# A nanobody against small ribosomal subunit protein bS20

Our target is small ribosomal subunit protein bS20: MPSEKSERSSKRKQIRNRSIRSTTRTFIAKARSTIESGDQELASNTVKQAIKSLDKAAKRGVIHSNNAARRKSRLVKKLNSIPQ

Our starting nanobody is: EVQLLESGGGEVQPGGSLRLSCAASGFLLWPYYMSWYRQAPGKQREWVSTIDYDDSTDYAESVKGRFTISRDNAKNTLYLQMSSLRAEDTAVYYCAKALLLSSDSPSDPGAYDYWGQGTLVTVKP

Predicted starting complex, target first:
Amino acid sequence: MPSEKSERSSKRKQIRNRSIRSTTRTFIAKARSTIESGDQELASNTVKQAIKSLDKAAKRGVIHSNNAARRKSRLVKKLNSIPQ
Amino acid sequence: EVQLLESGGGEVQPGGSLRLSCAASGFLLWPYYMSWYRQAPGKQREWVSTIDYDDSTDYAESVKGRFTISRDNAKNTLYLQMSSLRAEDTAVYYCAKALLLSSDSPSDPGAYDYWGQGTLVTVKP
């Protein structure tokens, strides 16, 4: 059976991973919202934040790398569609 | 339509400097990792440098300390600042846009879906 220290360390990782997943969903939602608003500068900044969060989540194993790649691709395609 | 257009090549003496430009149209440059490659006559295309969306950069060992990759997002343009040029730097230089947003293998030419037509750099003997 894992020690009490080992159990507490595992619980902290679990909480941290849920936080990363929640933060990633928030950044994706913000990026989508700003793209829909048509503000190219704000959308670029929020998409960059979403890409960073997706990469962090994939590196930590919180989401699969293929999932991260798909979500980034979709966001960038939407960003490219904003009229100038 | 996606287009990459290199410019800035020319003849230069050994030890000289050149700045290459790659103007992108039809897509925003910054979300993709972008690379410079070069091809000397009779040789295979060789990776030179890569810049990613977060401005992290990487260089082939043969050019480290002499070449600097950069990007101007407002002009949607990629740059390669070359200094301390040598005869072995003579080549046609190409910019390339990655297929994927991940940087799994920036030194793999198969990772790129668009290439410019190239600009010739000649370093005189």

The site is a helical surface where the target's Val47, Ile51, Val76 and Leu79 form a hydrophobic patch among lysines and other polar residues. All three nanobody loops, CDR1, CDR2 and CDR3, reach this surface. Numbering is sequential along each chain and follows no antibody scheme.

Every structure and outcome here is computed, and none has been confirmed by experiment. Each mutant carries swaps in the binder and is compared with the baseline, the best design so far.

## The CDR2 edge and the CDR3 loop

We begin with Y53T in CDR2. The binder's Tyr53 lies against target Lys48, Ile51 and Lys52 and hydrogen-bonds to target Asp55. Predicted binding is far weaker, and the mutant cannot be placed reliably. Threonine keeps a hydroxyl but probably lacks the reach and broad face this position needs.

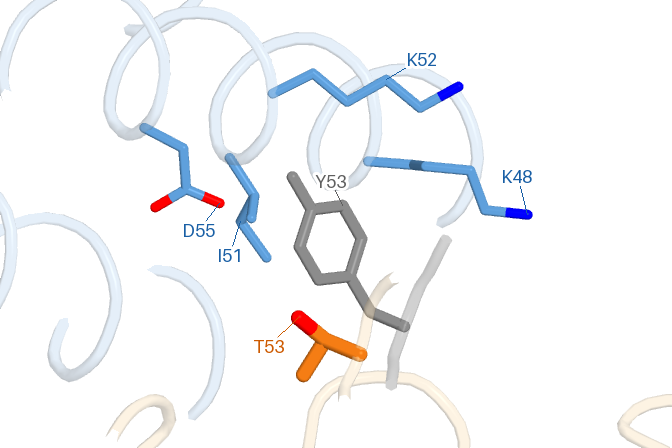
Y53T, with the old side chain gray, the new one orange, and target Lys48, Ile51, Lys52 and Asp55 blue. Dashes in these pictures mark polar contacts in a single prediction; the description keeps to bonds found in a majority of the models.

Next comes P106G, at a CDR3 proline with no lasting hold on the target. The modelled interaction is essentially unchanged, so we keep the starting design. Glycine makes no steady contact either, which may be why the swap matters little.

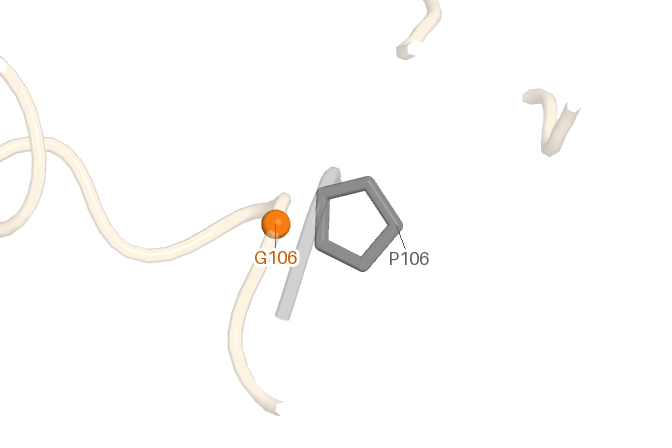
P106G, with no target residue near enough to draw.

Now combine D104S, P106G and D108R, all at CDR3 positions without steady target contacts. This mutant is predicted to bind more tightly and becomes the baseline. Ser104 makes a backbone hydrogen bond with target Asp55, binder Asp54 gains a salt bridge to target Lys52, and binder Leu101 picks up target Ser73. The loops may be settling differently, but we cannot credit any single swap.

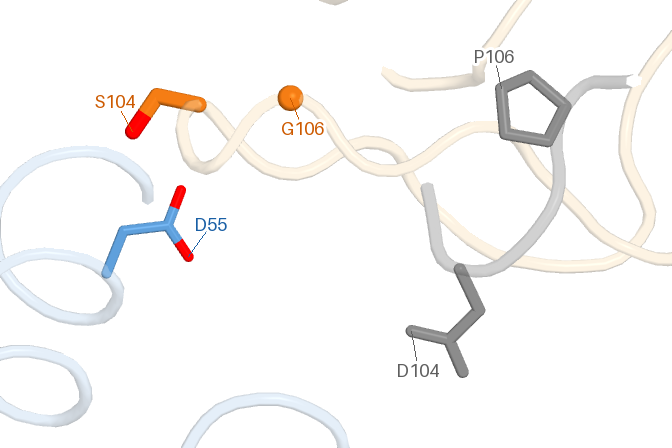
D104S and P106G with target Asp55, the old binder overlaid on the new pose.

## CDR1 and the hydrophobic patch

W30M, D54Q and S102Q change each loop at once. On the target, Trp30 covers Ser44, Val47, Lys48, Ile51 and Leu79, Asp54 pairs with Lys52, and Ser102 grazes Lys72. The modelled interaction gets much weaker. Met30 misses Ile51 and Leu79, Gln54 touches Lys52 without a salt bridge, and Gln102 still only grazes Lys72. Binder Leu101 also shifts. Poorer coverage of the patch is a likely contributor.

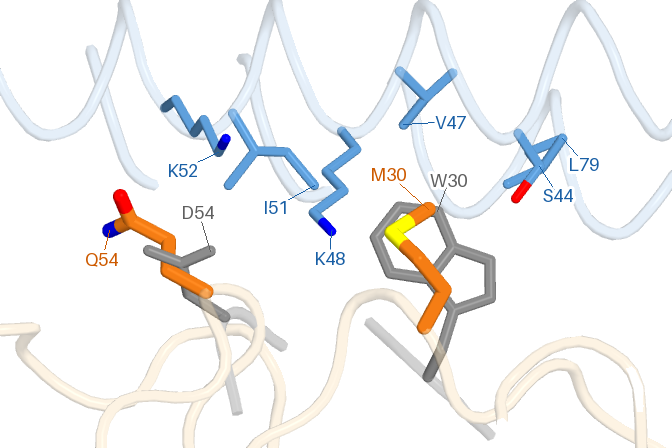
W30M and D54Q with target Ser44, Val47, Lys48, Ile51, Lys52 and Leu79.

Next door, P31W replaces the CDR1 proline resting on target Val76. The swap is predicted to destabilize the complex severely, and no dependable pose emerges. Tryptophan may be too large here, and the loop may also miss proline's rigidity.

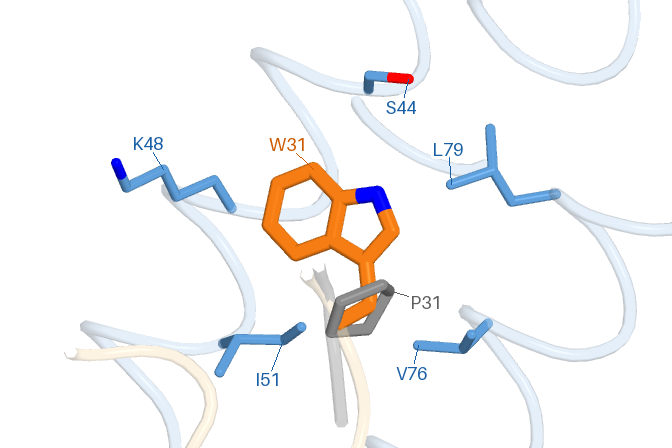
P31W among target Ser44, Lys48, Ile51, Val76 and Leu79.

Consider F27H with L101Q. Phe27 in CDR1 brushes target Asn80, while Leu101 in CDR3 sits against target Lys72, Ser73 and Val76. Predicted binding is much weaker, with the binder's position left uncertain. Both swaps make a hydrophobic side chain more polar, and either could be responsible.

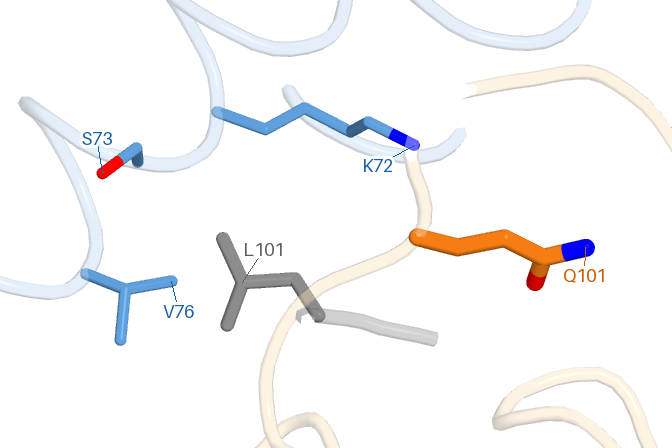
L101Q beside target Lys72, Ser73 and Val76.

## Around target Lys52 and behind the contact surface

D54L changes the CDR2 aspartate that forms the salt bridge with target Lys52. The modelled interaction gets stronger, and we carry Leu54 forward. It lies against that same lysine. Remember that lysine has a long hydrocarbon stem: covering it may be worth more than a charge pair that competes with water.

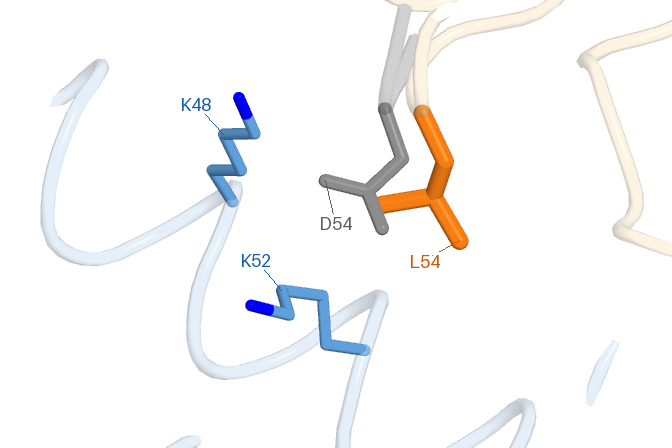
D54L beside target Lys48 and Lys52.

Now take Y33R in CDR1 and L99D in CDR3, where neither original residue steadily touches the target. The pair is predicted to stabilize the complex, so both join the baseline. The new residues make no steady target contact either, but binder Leu100 now meets target Ser73 and Val76, and binder Leu101 trades target Lys72 and Val76 for Arg70. This suggests an indirect effect on the shape of CDR3, through either swap or both.

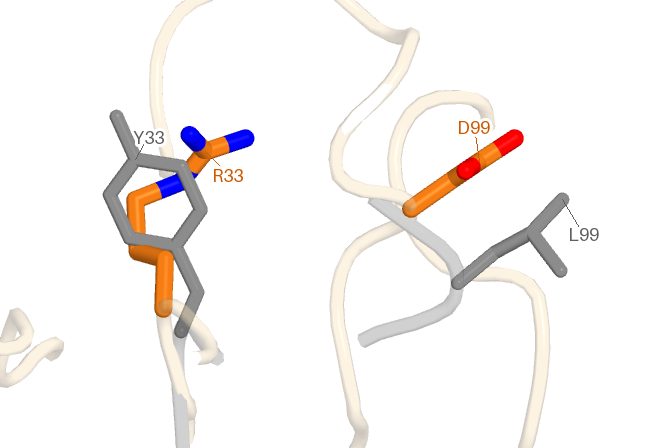
Y33R and L99D, with no target residue close enough to show.

L54D and D55G act on CDR2, where Leu54 leans on target Lys52 and the binder's own Asp55 has no steady target partner. This mutant is predicted to bind more weakly. Asp54 now just skims target Lys48, without recovering its salt bridge, and Gly55 stays off the target. Lost leucine packing is a plausible cause, though glycine could also loosen the loop.

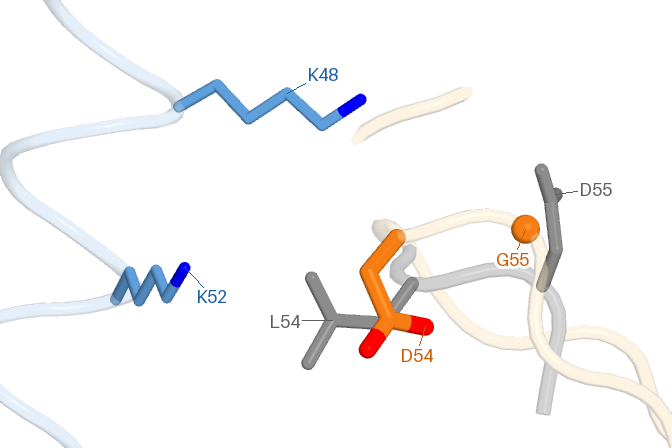
L54D and D55G near target Lys48 and Lys52.

## Along the helix carrying target Val76

Back in CDR1, Y32W replaces a tyrosine that contacts target Val76 and hydrogen-bonds to target Asn80. Predicted binding is far weaker, and the complex has no well-defined arrangement. Being aromatic is apparently insufficient, perhaps because tryptophan is bulkier and lacks the hydroxyl.

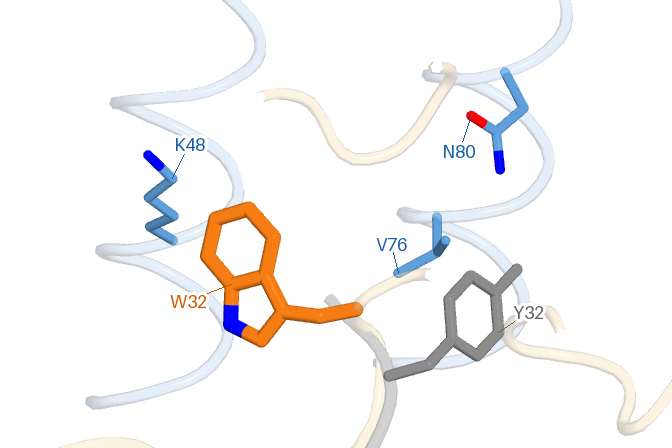
Y32W with target Lys48, Val76 and Asn80.

Y32P and L100H change that same tyrosine together with the CDR3 leucine lying on target Ser73 and Val76. The modelled interaction gets far weaker, leaving no trustworthy pose. The swaps plausibly strip packing from around Val76, and proline may distort CDR1 as well.

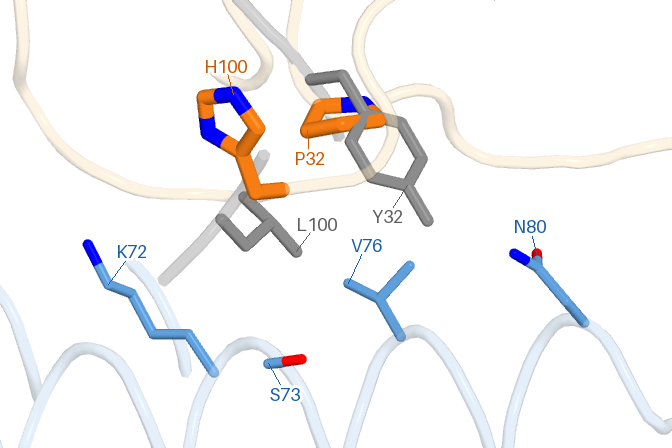
Y32P and L100H with target Lys72, Ser73, Val76 and Asn80.

What about W30D with L101V? Trp30 spans the hydrophobic patch, and Leu101 touches target Arg70 and Ser73. The mutant is predicted to bind much more weakly. Asp30 hydrogen-bonds to target Ser44 and keeps Lys48 but abandons the hydrophobic residues. Val101 has no steady contact, and binder Leu54 leaves target Lys52. Binder Leu100 gains packing and a backbone hydrogen bond at target Lys72, apparently too little to compensate.

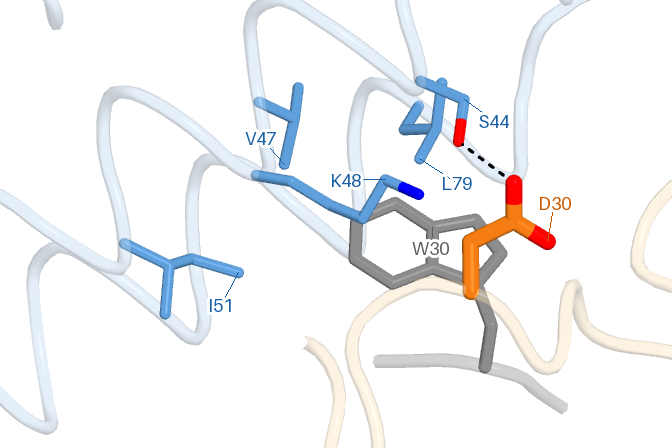
W30D against target Ser44, Val47, Lys48, Ile51 and Leu79.

S104D and P109E put acidic residues into CDR3, where neither Ser104 nor Pro109 has a steady target contact in the current baseline. Predicted binding stays about the same, and the baseline stands. Neither acid engages the target, so this stretch seems tolerant, and the earlier hydrogen bond at Ser104 looks dispensable.

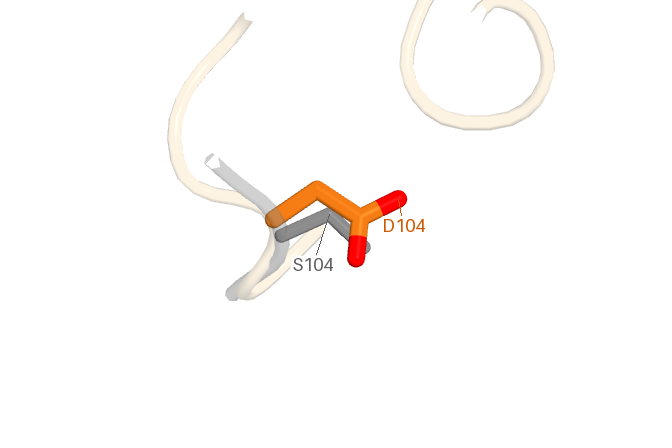
S104D, with no target residue within drawing range.

F27H returns, this time with L101Y. Phe27 lightly touches target Asn80, and Leu101 rests on target Arg70 and Ser73. Together the swaps are predicted to destabilize the complex greatly, and no clear pose is found. Tyrosine may crowd the helix, but this mutant shares F27H with the Gln101 mutant, so histidine could explain both results.

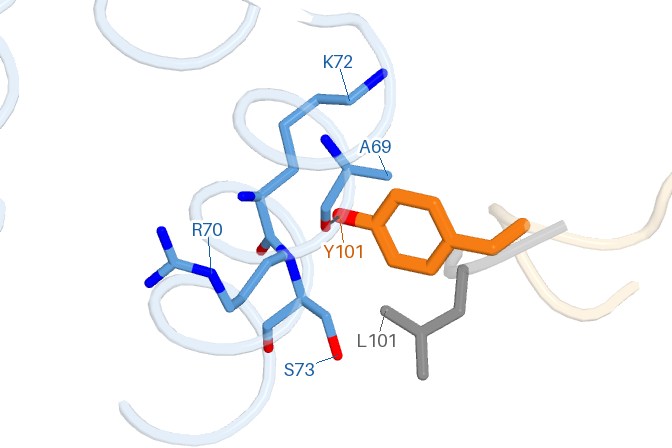
L101Y beside target Ala69, Arg70, Lys72 and Ser73.

L54D, D99L and G106P restore three starting residues. Of those replaced, only Leu54 steadily touches the target, at Lys52. The modelled interaction gets much weaker. Asp54 merely brushes target Lys48, while binder Trp30 loses target Val47 and binder Leu101 loses target Arg70. The drop exceeds that of L54D with D55G, suggesting that position 99 or 106 supports the interface from a distance.

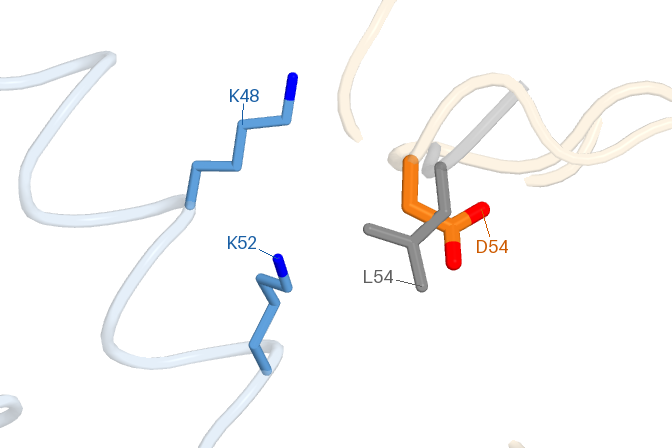
L54D near target Lys48 and Lys52.

## Binder Trp30 and its neighbours

W30N and L100G replace the tryptophan on the patch and the leucine on target Ser73 and Val76. Predicted binding is far weaker, and the mutant finds no convincing placement. Asparagine and glycine probably offer too little nonpolar surface, though we cannot separate their effects.

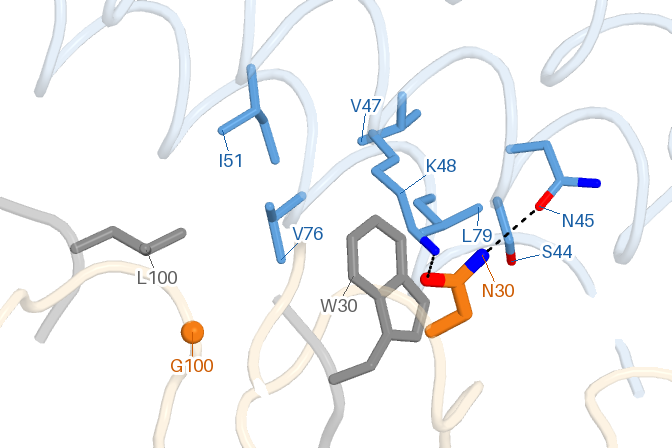
W30N and L100G with target residues including Val47, Ile51, Val76 and Leu79.

L28M, W30M and L101M put methionine at three contacts. Leu28 in CDR1 touches target Gln40 and Leu79, with a backbone hydrogen bond to Asn80; Trp30 covers the patch; Leu101 meets target Arg70 and Ser73. This mutant is predicted to bind far more weakly. Met28 preserves its contacts, but Met30 again misses target Ile51 and Leu79, and Met101 moves to target Ala69. Binder Leu54 and Leu100 lose packing too. Shape seems to matter alongside hydrophobicity.

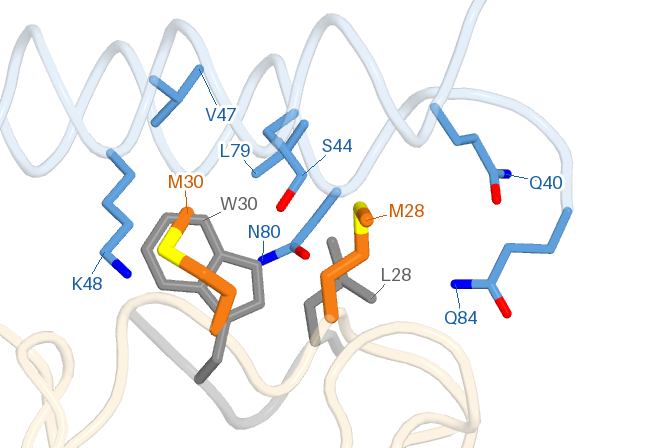
L28M and W30M with target residues including Gln40, Ser44, Val47, Lys48, Leu79 and Asn80.

We revisit P31W on the current baseline, where the proline still sits on target Val76. Once again the modelled interaction gets far weaker, with no reliable pose. The intervening swaps apparently do nothing to accommodate tryptophan here.

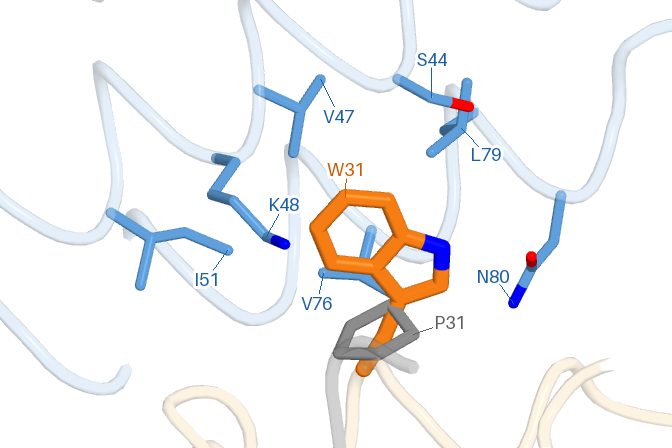
P31W with target residues including Val47, Ile51, Val76, Leu79 and Asn80.

Now take W30Y, P31V and L100F. Trp30 lies across the patch, Pro31 touches target Val76, and Leu100 touches target Ser73 and Val76. The combination is predicted to destabilize the complex sharply, and its geometry is unresolved. All the replacements offer nonpolar surface, so a poor fit at one or more positions seems likely.

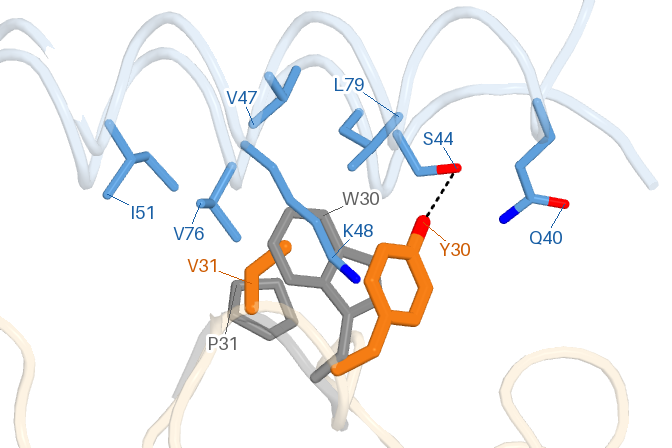
W30Y and P31V with target residues including Val47, Lys48, Ile51, Val76 and Leu79.

## The whole interface

The best design is the baseline established by Y33R and L99D, which also carries D54L, D104S, P106G and D108R. It is predicted to bind far more tightly than the start, with a confidently modelled interface.

Its sequence is: EVQLLESGGGEVQPGGSLRLSCAASGFLLWPYRMSWYRQAPGKQREWVSTIDYLDSTDYAESVKGRFTISRDNAKNTLYLQMSSLRAEDTAVYYCAKADLLSSSSGSRPGAYDYWGQGTLVTVKP

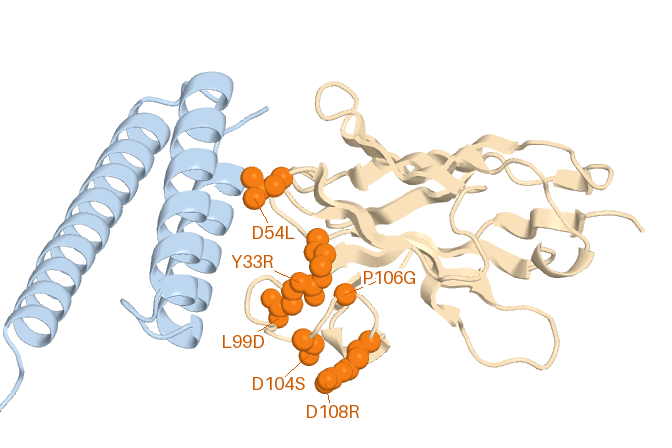
The final complex, with the target pale blue, the binder pale orange and side chains that differ from the start as orange spheres.

So what does bS20 want from a binder? The predictions favor closely fitted hydrophobic contacts with hydrogen bonds at their edges. Single swaps support compact Pro31 on target Val76, tyrosines at binder positions 32 and 53 reaching target Asn80 and Asp55 respectively, and leucine over aspartate at position 54 against target Lys52.

Evidence from combined swaps is less direct. It favors a broad tryptophan at binder position 30 and leucines at 100 and 101 along the target helix from Arg70 to Val76, with Arg33 and Asp99 perhaps shaping the loops behind them. Binder Leu28 adds packing and a backbone hydrogen bond, both of which methionine also provides.

The predictions argue against shrinking Tyr53, putting tryptophan at 31 or 32, and combinations that replace Trp30 or make Phe27 and the contacting CDR3 leucines polar. The most room for variation appears to lie at binder positions 104, 106 and 109, away from the contact surface.